The target was a TIGR02450 family Trp-rich protein from Pseudomonadota.

Target sequence: MHLQKHNNVRPSKLLNSKWTAVTPANKEKHFLVIKLCAAATPDEPVTHVALEAVHSGRVQILPWRALQDAAQWHQGWKT

Starting minibinder sequence: VLAEFERNYRRFSPLVSPSNRPRFERTYRNQRRMLRRYSLAAAAGAAAADGAAALSPEDLQDLLDIATYTLEEIAKEDRQ

This is the structural model for those sequences.
């Protein structure tokens, strides 16, 4: 039984996309995708994204599929 | 954008508790640097190629609004 919904995410469209953490940590609530990270393999051109926190400028690297999880992420900047 | 953010910083700065002062100042510096980077990218026309480094005018305004909200929250923390 699936208890969560997915965000519609196309990895080639993620650059400059805006995201809000559903459960913010350390006052880091709003994020921007600043880079698309590719694997060495030819079969998957995008594997990870670099997310920059608006609050701190801290950058974290996530698998792009992590953004599909609507229990963790809202698309857009919501206050 | 940068001038407006500086005005907001000056407006909020008197409200900040001494215990929050270091975090407020650090956050301001980080966000000012970020806003400057994106403002410069937009002015240089970096968005013309692929948009990877530049935000639209609307997105840049949204970034300013979110950065301002963040500073205001720190300034109001533990004030009551």
């Amino acid at each position: 039984m699936h208890l969560q919904k997915h965000n519609n995410v196309r990895p080639s469209k993620l650059l400059n996309s805006k995201w809000t953490a559903v459960t913010p940590a350390n006052k880091e609530k709003h994020f921007l995708v600043i880079k698309l990270c590719a694997a060495a393999t030819p079969d998957e051109p995008v594997t990870h994204v670099a997310l920059e926190a608006v609050h701190s400028g801290r950058v974290q690297i996530l698998p792009w599929r992590a953004l599909q999880d609507a229990a963790q992420w809202h698309q857009g900047w919501k206050t | 954008v940068l001038a407006e953010f500086e005005r907001n910083y000056r407006r909020f700065s008197p409200l900040v508790s001494p215990s929050n002062r270091p975090r407020f100042e650090r956050t301001y510096r980080n966000q000012r640097r970020m806003l400057r980077r994106y403002s410069l990218a937009a002015a240089a026309g970096a968005a013309a190629a692929d948009g990877a480094a530049a935000l639209s005018p609307e997105d840049l305004q949204d970034l300013l609004d979110i950065a301002t909200y963040t500073l205001e929250e720190i300034a109001k923390e533990d004030r009551q």

All structures and binding outcomes described here were computed predictions, and none was measured in an experiment.

## Candidate 1: L63M

The predicted effect of L63M on binding was an improvement over the starting design. In the binder's third helix, methionine packed against the target's V54 and W77 just as leucine had, while binder Y69 lost contact with target H30. Both side chains suited this hydrophobic patch, and the contacts did not explain the gain. This candidate became the working design.

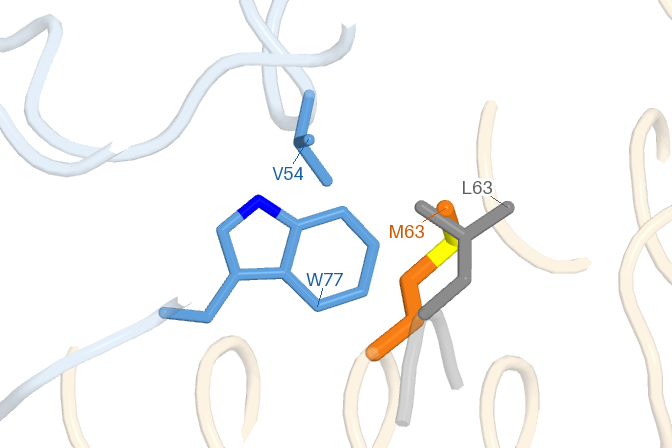
L63M beside target V54 and W77, with the old side chain in gray, the new one in orange and target residues in blue. Each close-up shows one of several predicted models, with close polar atoms joined by dashes; the text goes by what most predictions agree on, which may be fewer bonds.

## Candidate 2: Y38S

Against the working design, Y38S was predicted to make a much poorer binder. From the second helix, tyrosine had rested on target L32 and hydrogen-bonded to target E52. With serine, no reliable complex emerged. Serine retained a hydroxyl group but was probably too short to reach either partner. Y38 stayed.

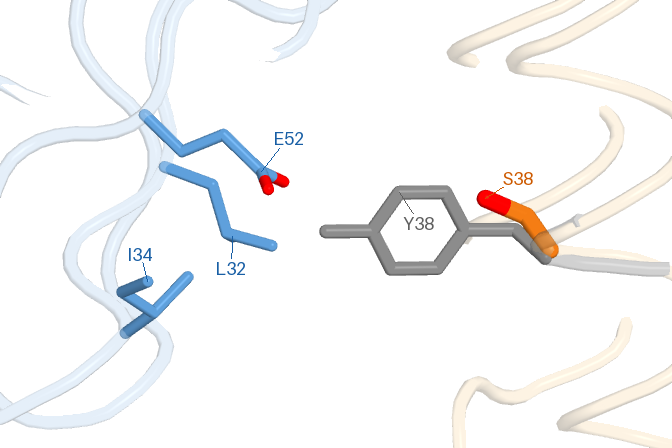
Y38S, laid onto the earlier pose, near target L32, I34 and E52.

## Candidate 3: I66E

Modelling I66E suggested far weaker binding. Isoleucine in the third helix had packed against target H30, V54 and W77, whereas the glutamate variant could not be placed with confidence. Burying a carboxylate among largely nonpolar groups costs it its surrounding water, a likely reason for the loss. I66 was retained.

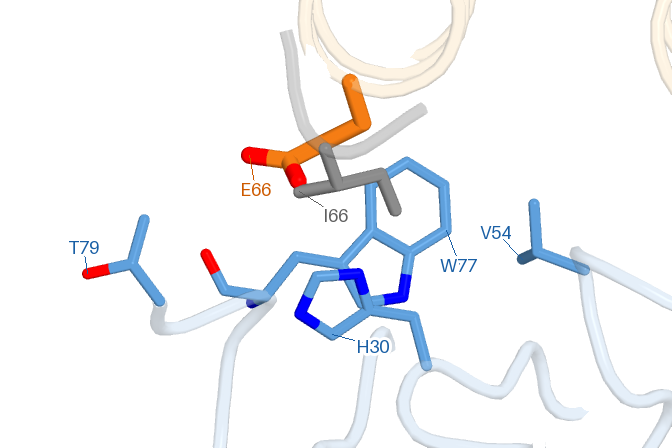
I66E among target H30, V54, W77 and T79.

## Candidate 4: Q31N, A52G and A53G

With Q31N, A52G and A53G, predicted association was strongly disfavored relative to the working design. Binder Q31, in the second helix, had only grazed target H55. In the binder's loop, A52 had no lasting contact and A53 merely brushed target N16. The variant had no dependable pose. Adjacent glycines may have loosened the loop, but no replacement was tested alone, and none was kept.

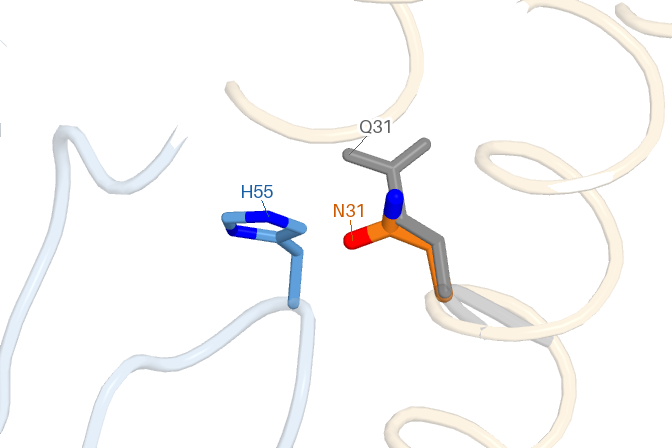
Q31N, laid onto the earlier pose, near target H55.

## Candidate 5: A53N

A53N made the binder bind much better in the prediction. Where the loop alanine had scarcely reached target N16, asparagine formed hydrogen bonds to that residue and to the backbone of target I34. An amide can both donate and accept hydrogen bonds, which plausibly suited these polar groups on the target's strands. A53N entered the working design.

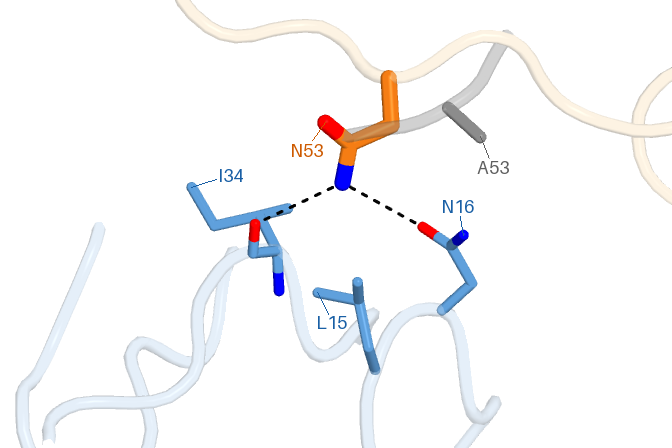
A53N beside target L15, N16 and I34.

## Candidate 6: D59E

The computed effect of D59E was a large reduction in binding. Aspartate in the third helix had lain against target K18 and formed a salt bridge with it. Glutamate only skimmed target K18 and W77, and binder N53 lost both its hydrogen bonds. The charge was unchanged, so the extra methylene group probably upset the geometry. The replacement was discarded.

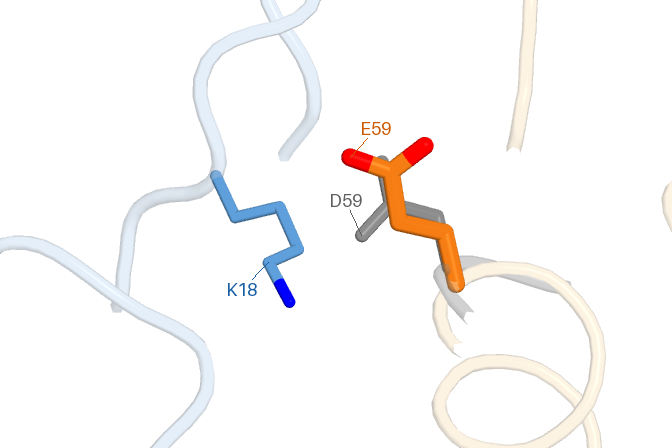
D59E beside target K18.

## Candidate 7: D59Q

D59Q was predicted to leave a far poorer binder than the working design. Glutamine exchanged the salt bridge with target K18 for a hydrogen bond to the backbone of target N16. Binder L55 settled against that same asparagine, but binder M63 lost contact with target V54. Together with D59E, this suggested that the position needed a short acidic side chain. D59 remained.

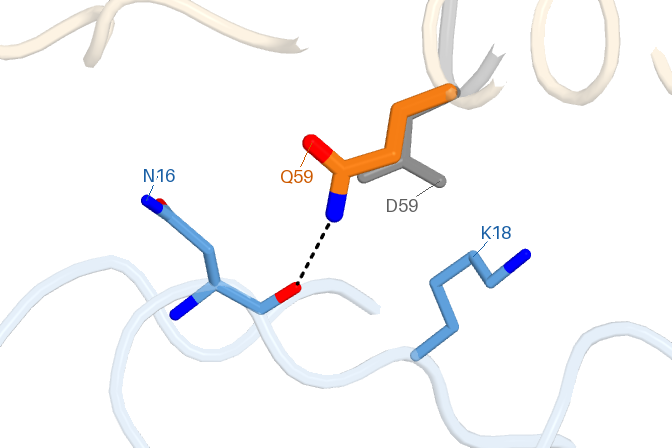
D59Q near target N16 and K18.

## Candidate 8: N53H

The calculation for N53H pointed to poorer binding. Histidine kept the loop's hydrogen bond to the backbone of target I34 and also packed against that residue, but it lacked asparagine's bond to target N16. The added packing apparently did not make up for the missing polar contact, and N53 was kept.

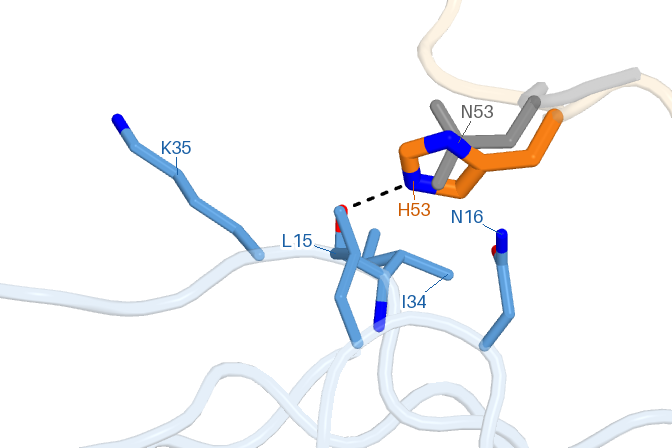
N53H among target L15, N16, I34 and K35.

## Candidate 9: R37P, L55E and I66L

For the binder carrying R37P, L55E and I66L, modelled association was far less favorable than for the working design. Binder R37 had formed a salt bridge with target E52, loop residue L55 had lightly touched target N16 and L32, and I66 had sat against target H30, V54 and W77. No trustworthy pose was found. Proline could have distorted the second helix, glutamate brought charge near a leucine, and the change at 66 altered side-chain branching. These effects could not be separated, and all three replacements were dropped.

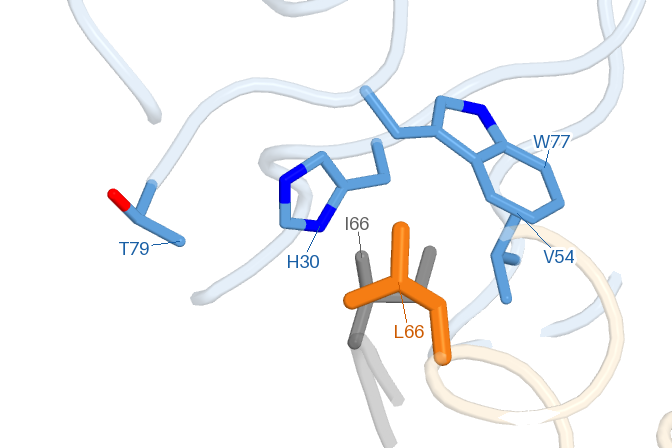
I66L among target H30, V54, W77 and T79.

## Candidate 10: M34R, M63L and Y69D

Together, M34R, M63L and Y69D were predicted to make binding much worse. In the second helix, M34 had packed on target E52, V54 and G57. Arginine kept the last two contacts, formed a salt bridge with E52 and hydrogen-bonded to the backbone of target A53 and V54. Leucine at 63 preserved methionine's contacts, while aspartate at 69 gave up tyrosine's packing on target T79.

Elsewhere, binder N53 switched from its former partners to the backbone of target K13 and L15, and binder D62 lost its salt bridge with target K18. New bonds at one position had thus come with disruption at others, though no single replacement could be blamed. The set was rejected.

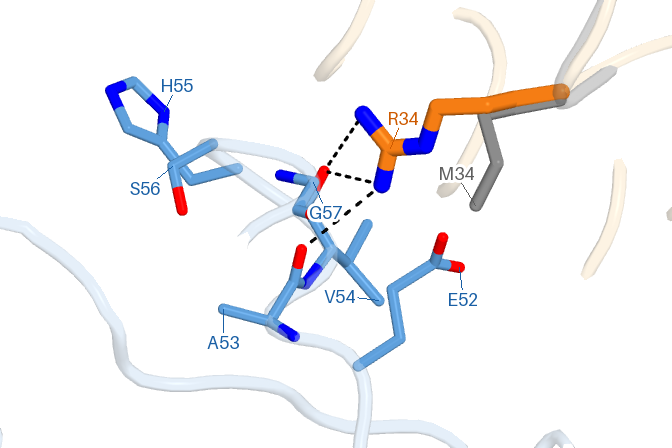
M34R near target E52, A53, V54, H55, S56 and G57, with the old binder laid onto the new pose.

## Candidate 11: N30H, Q31A and D62E

The expected effect of N30H, Q31A and D62E was a reduction in binding. In the second helix, N30 had hardly touched target H55, and histidine packed on target S56 instead. Alanine at 31 could not make glutamine's hydrogen bond to target H55. In the third helix, glutamate at 62 kept aspartate's salt bridge with target K18 and its contact with target W77. The lost hydrogen bond was a plausible but unproven cause, and the working design was unchanged.

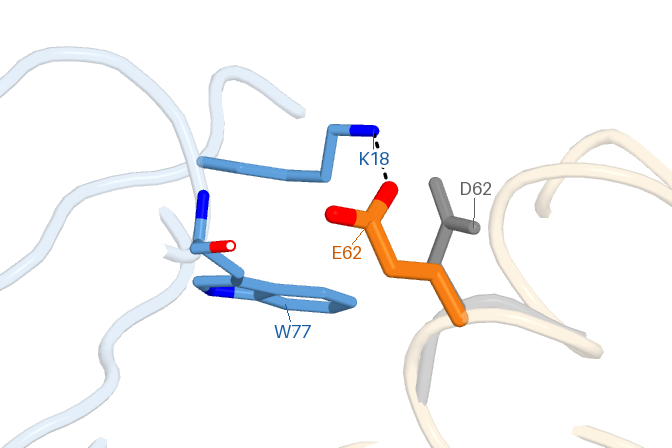
D62E beside target K18 and W77.

## Candidate 12: N53M, D59E and Y69E

N53M, D59E and Y69E were predicted to give a much poorer binder than the working design. The original residues had supplied, respectively, hydrogen bonds to target N16 and I34, a salt bridge to target K18, and packing on target T79. The variant's placement was uncertain. D59E had already been very damaging alone, so the other two replacements could not be judged. None was adopted.

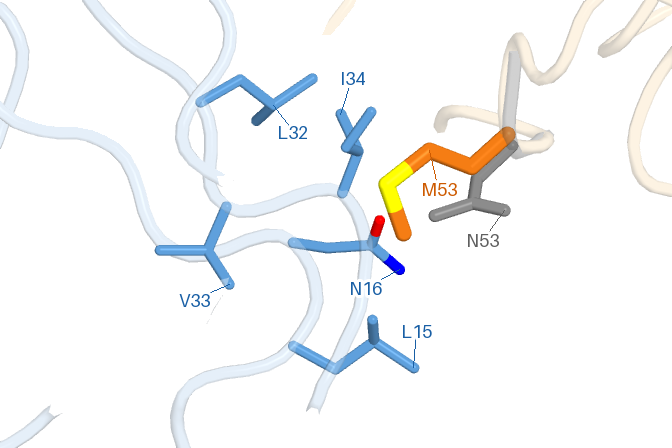
N53M, laid onto the earlier pose, near target L15, N16, L32, V33 and I34.

## Candidate 13: Q31H, N53A and L55Y

Modelling Q31H, N53A and L55Y indicated far poorer binding. Binder Q31 had hydrogen-bonded to target H55, N53 had bonded to target N16 and I34, and L55 had sat loosely by target N16 and L32. No convincing complex remained. Restoring alanine at 53 undid an earlier large gain and probably contributed, while the effects of the two new rings were unresolved. The candidate was set aside.

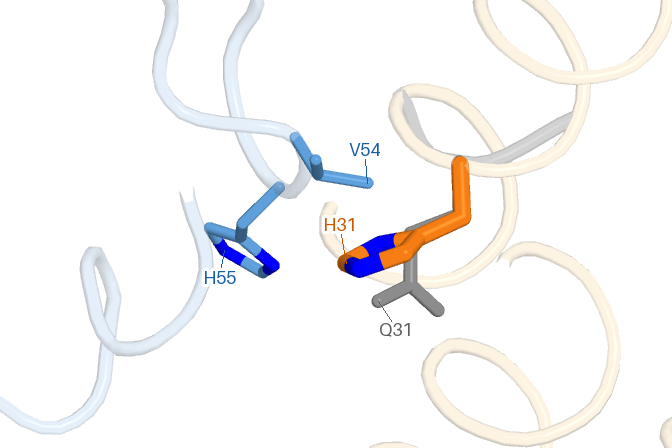
Q31H, laid onto the earlier pose, near target V54 and H55.

## Candidate 14: Y38H

With Y38H, predicted association was favored over the working design. Histidine kept tyrosine's hydrogen bond to target E52 but not its packing on target L32. Unlike serine, it apparently had enough reach to serve as a donor to the glutamate.

Other contacts shifted as well. Binder Q31 bonded to the backbone of target H55, binder I74 packed on that histidine, and binder L55 met target N16. Binder M34 left target G57, and binder N53 lost both hydrogen bonds, so the gain could not be traced to one contact. Y38H was carried forward.

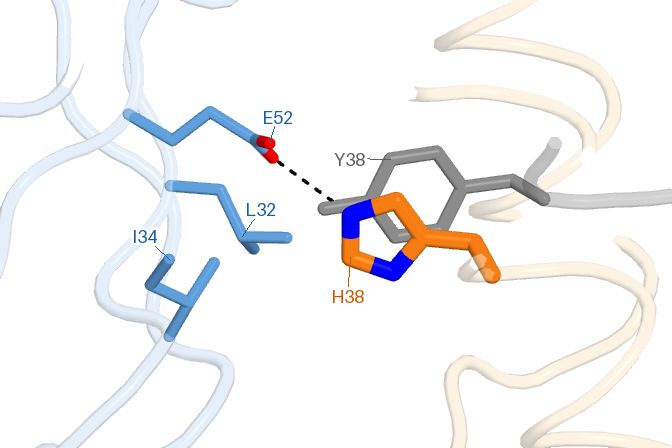
Y38H near target L32, I34 and E52.

## Candidate 15: R37N, M63L and I74L

R37N, M63L and I74L made the binder bind better in the model. Asparagine at 37 gave up arginine's salt bridge with target E52 and found no steady partner. Position 63, now leucine again, still packed on target V54 and W77. Leucine at 74, in the third helix, kept isoleucine's contact with target H55 and also reached target K27.

Binder Q31 gained a bond to the backbone of target V54, while binder D62 regained its salt bridge with target K18 and binder Y69 its packing on target T79. The R37 salt bridge was evidently dispensable in this setting, but no replacement could be credited alone. All three joined the working design.

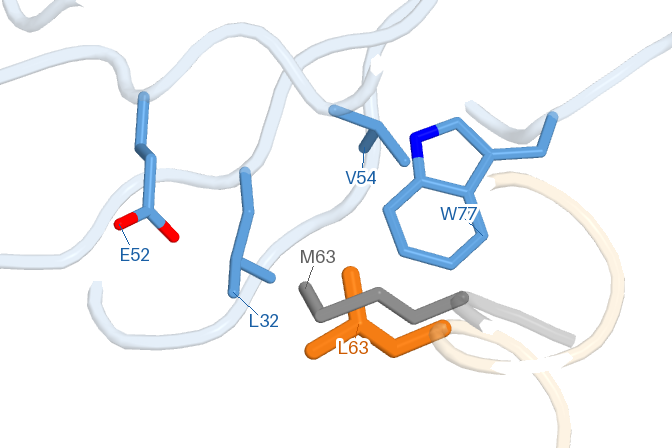
M63L near target L32, E52, V54 and W77.

## Candidate 16: A52P

The predicted effect of A52P on binding was about neutral. The loop alanine had just touched target L15, and proline packed on target I34 instead. The loop seemed to tolerate the rigid ring without profiting from the new contact, so A52 stayed.

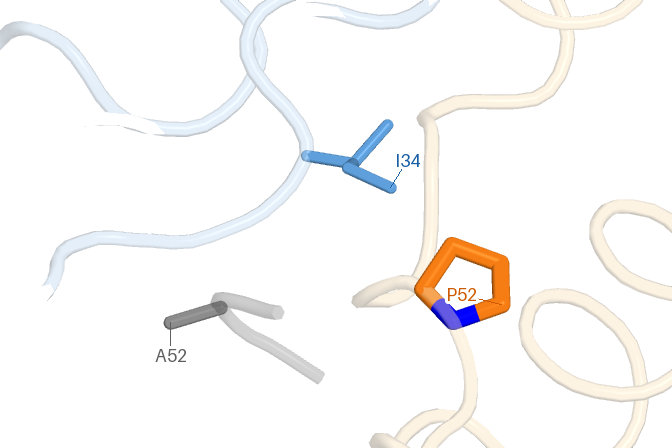
A52P beside target I34, with the old binder laid onto the new pose.

## The final design

Candidate 15 was the best overall, with a confidently modelled interface and far better predicted binding than the starting design. It carried R37N, Y38H, A53N and I74L, and position 63 had returned to leucine.

Final sequence: VLAEFERNYRRFSPLVSPSNRPRFERTYRNQRRMLRNHSLAAAAGAAAADGANALSPEDLQDLLDIATYTLEELAKEDRQ

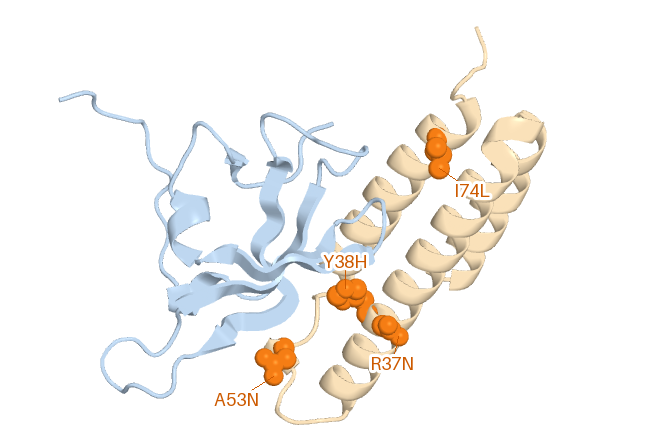
The final complex, with the target in pale blue, the binder in pale orange and side chains that differ from the start as orange spheres.

The predictions favored nonpolar side chains against target V54 and W77: leucine or methionine at binder position 63 and isoleucine at 66. Target K18 was best met by aspartate at binder position 59, supported by an acid at 62. Around target H55, the best design used Q31 for backbone hydrogen bonds, T70 for a further hydrogen bond, and T27 and L74 for packing, with binder E77 pairing with target K27.

At target E52, the predictions favored a donor with enough reach at binder position 38, histidine more than tyrosine, alongside packing from binder M34. In the loop they preferred asparagine at 53 to alanine or histidine, although it finally packed on target L15 while binder A54 and L55 engaged target N16.

The clearest things to avoid were serine at binder position 38, glutamate at 66, and glutamate or glutamine at 59. Paired loop glycines and proline in the second helix were also suspect, but had been tested only alongside other replacements.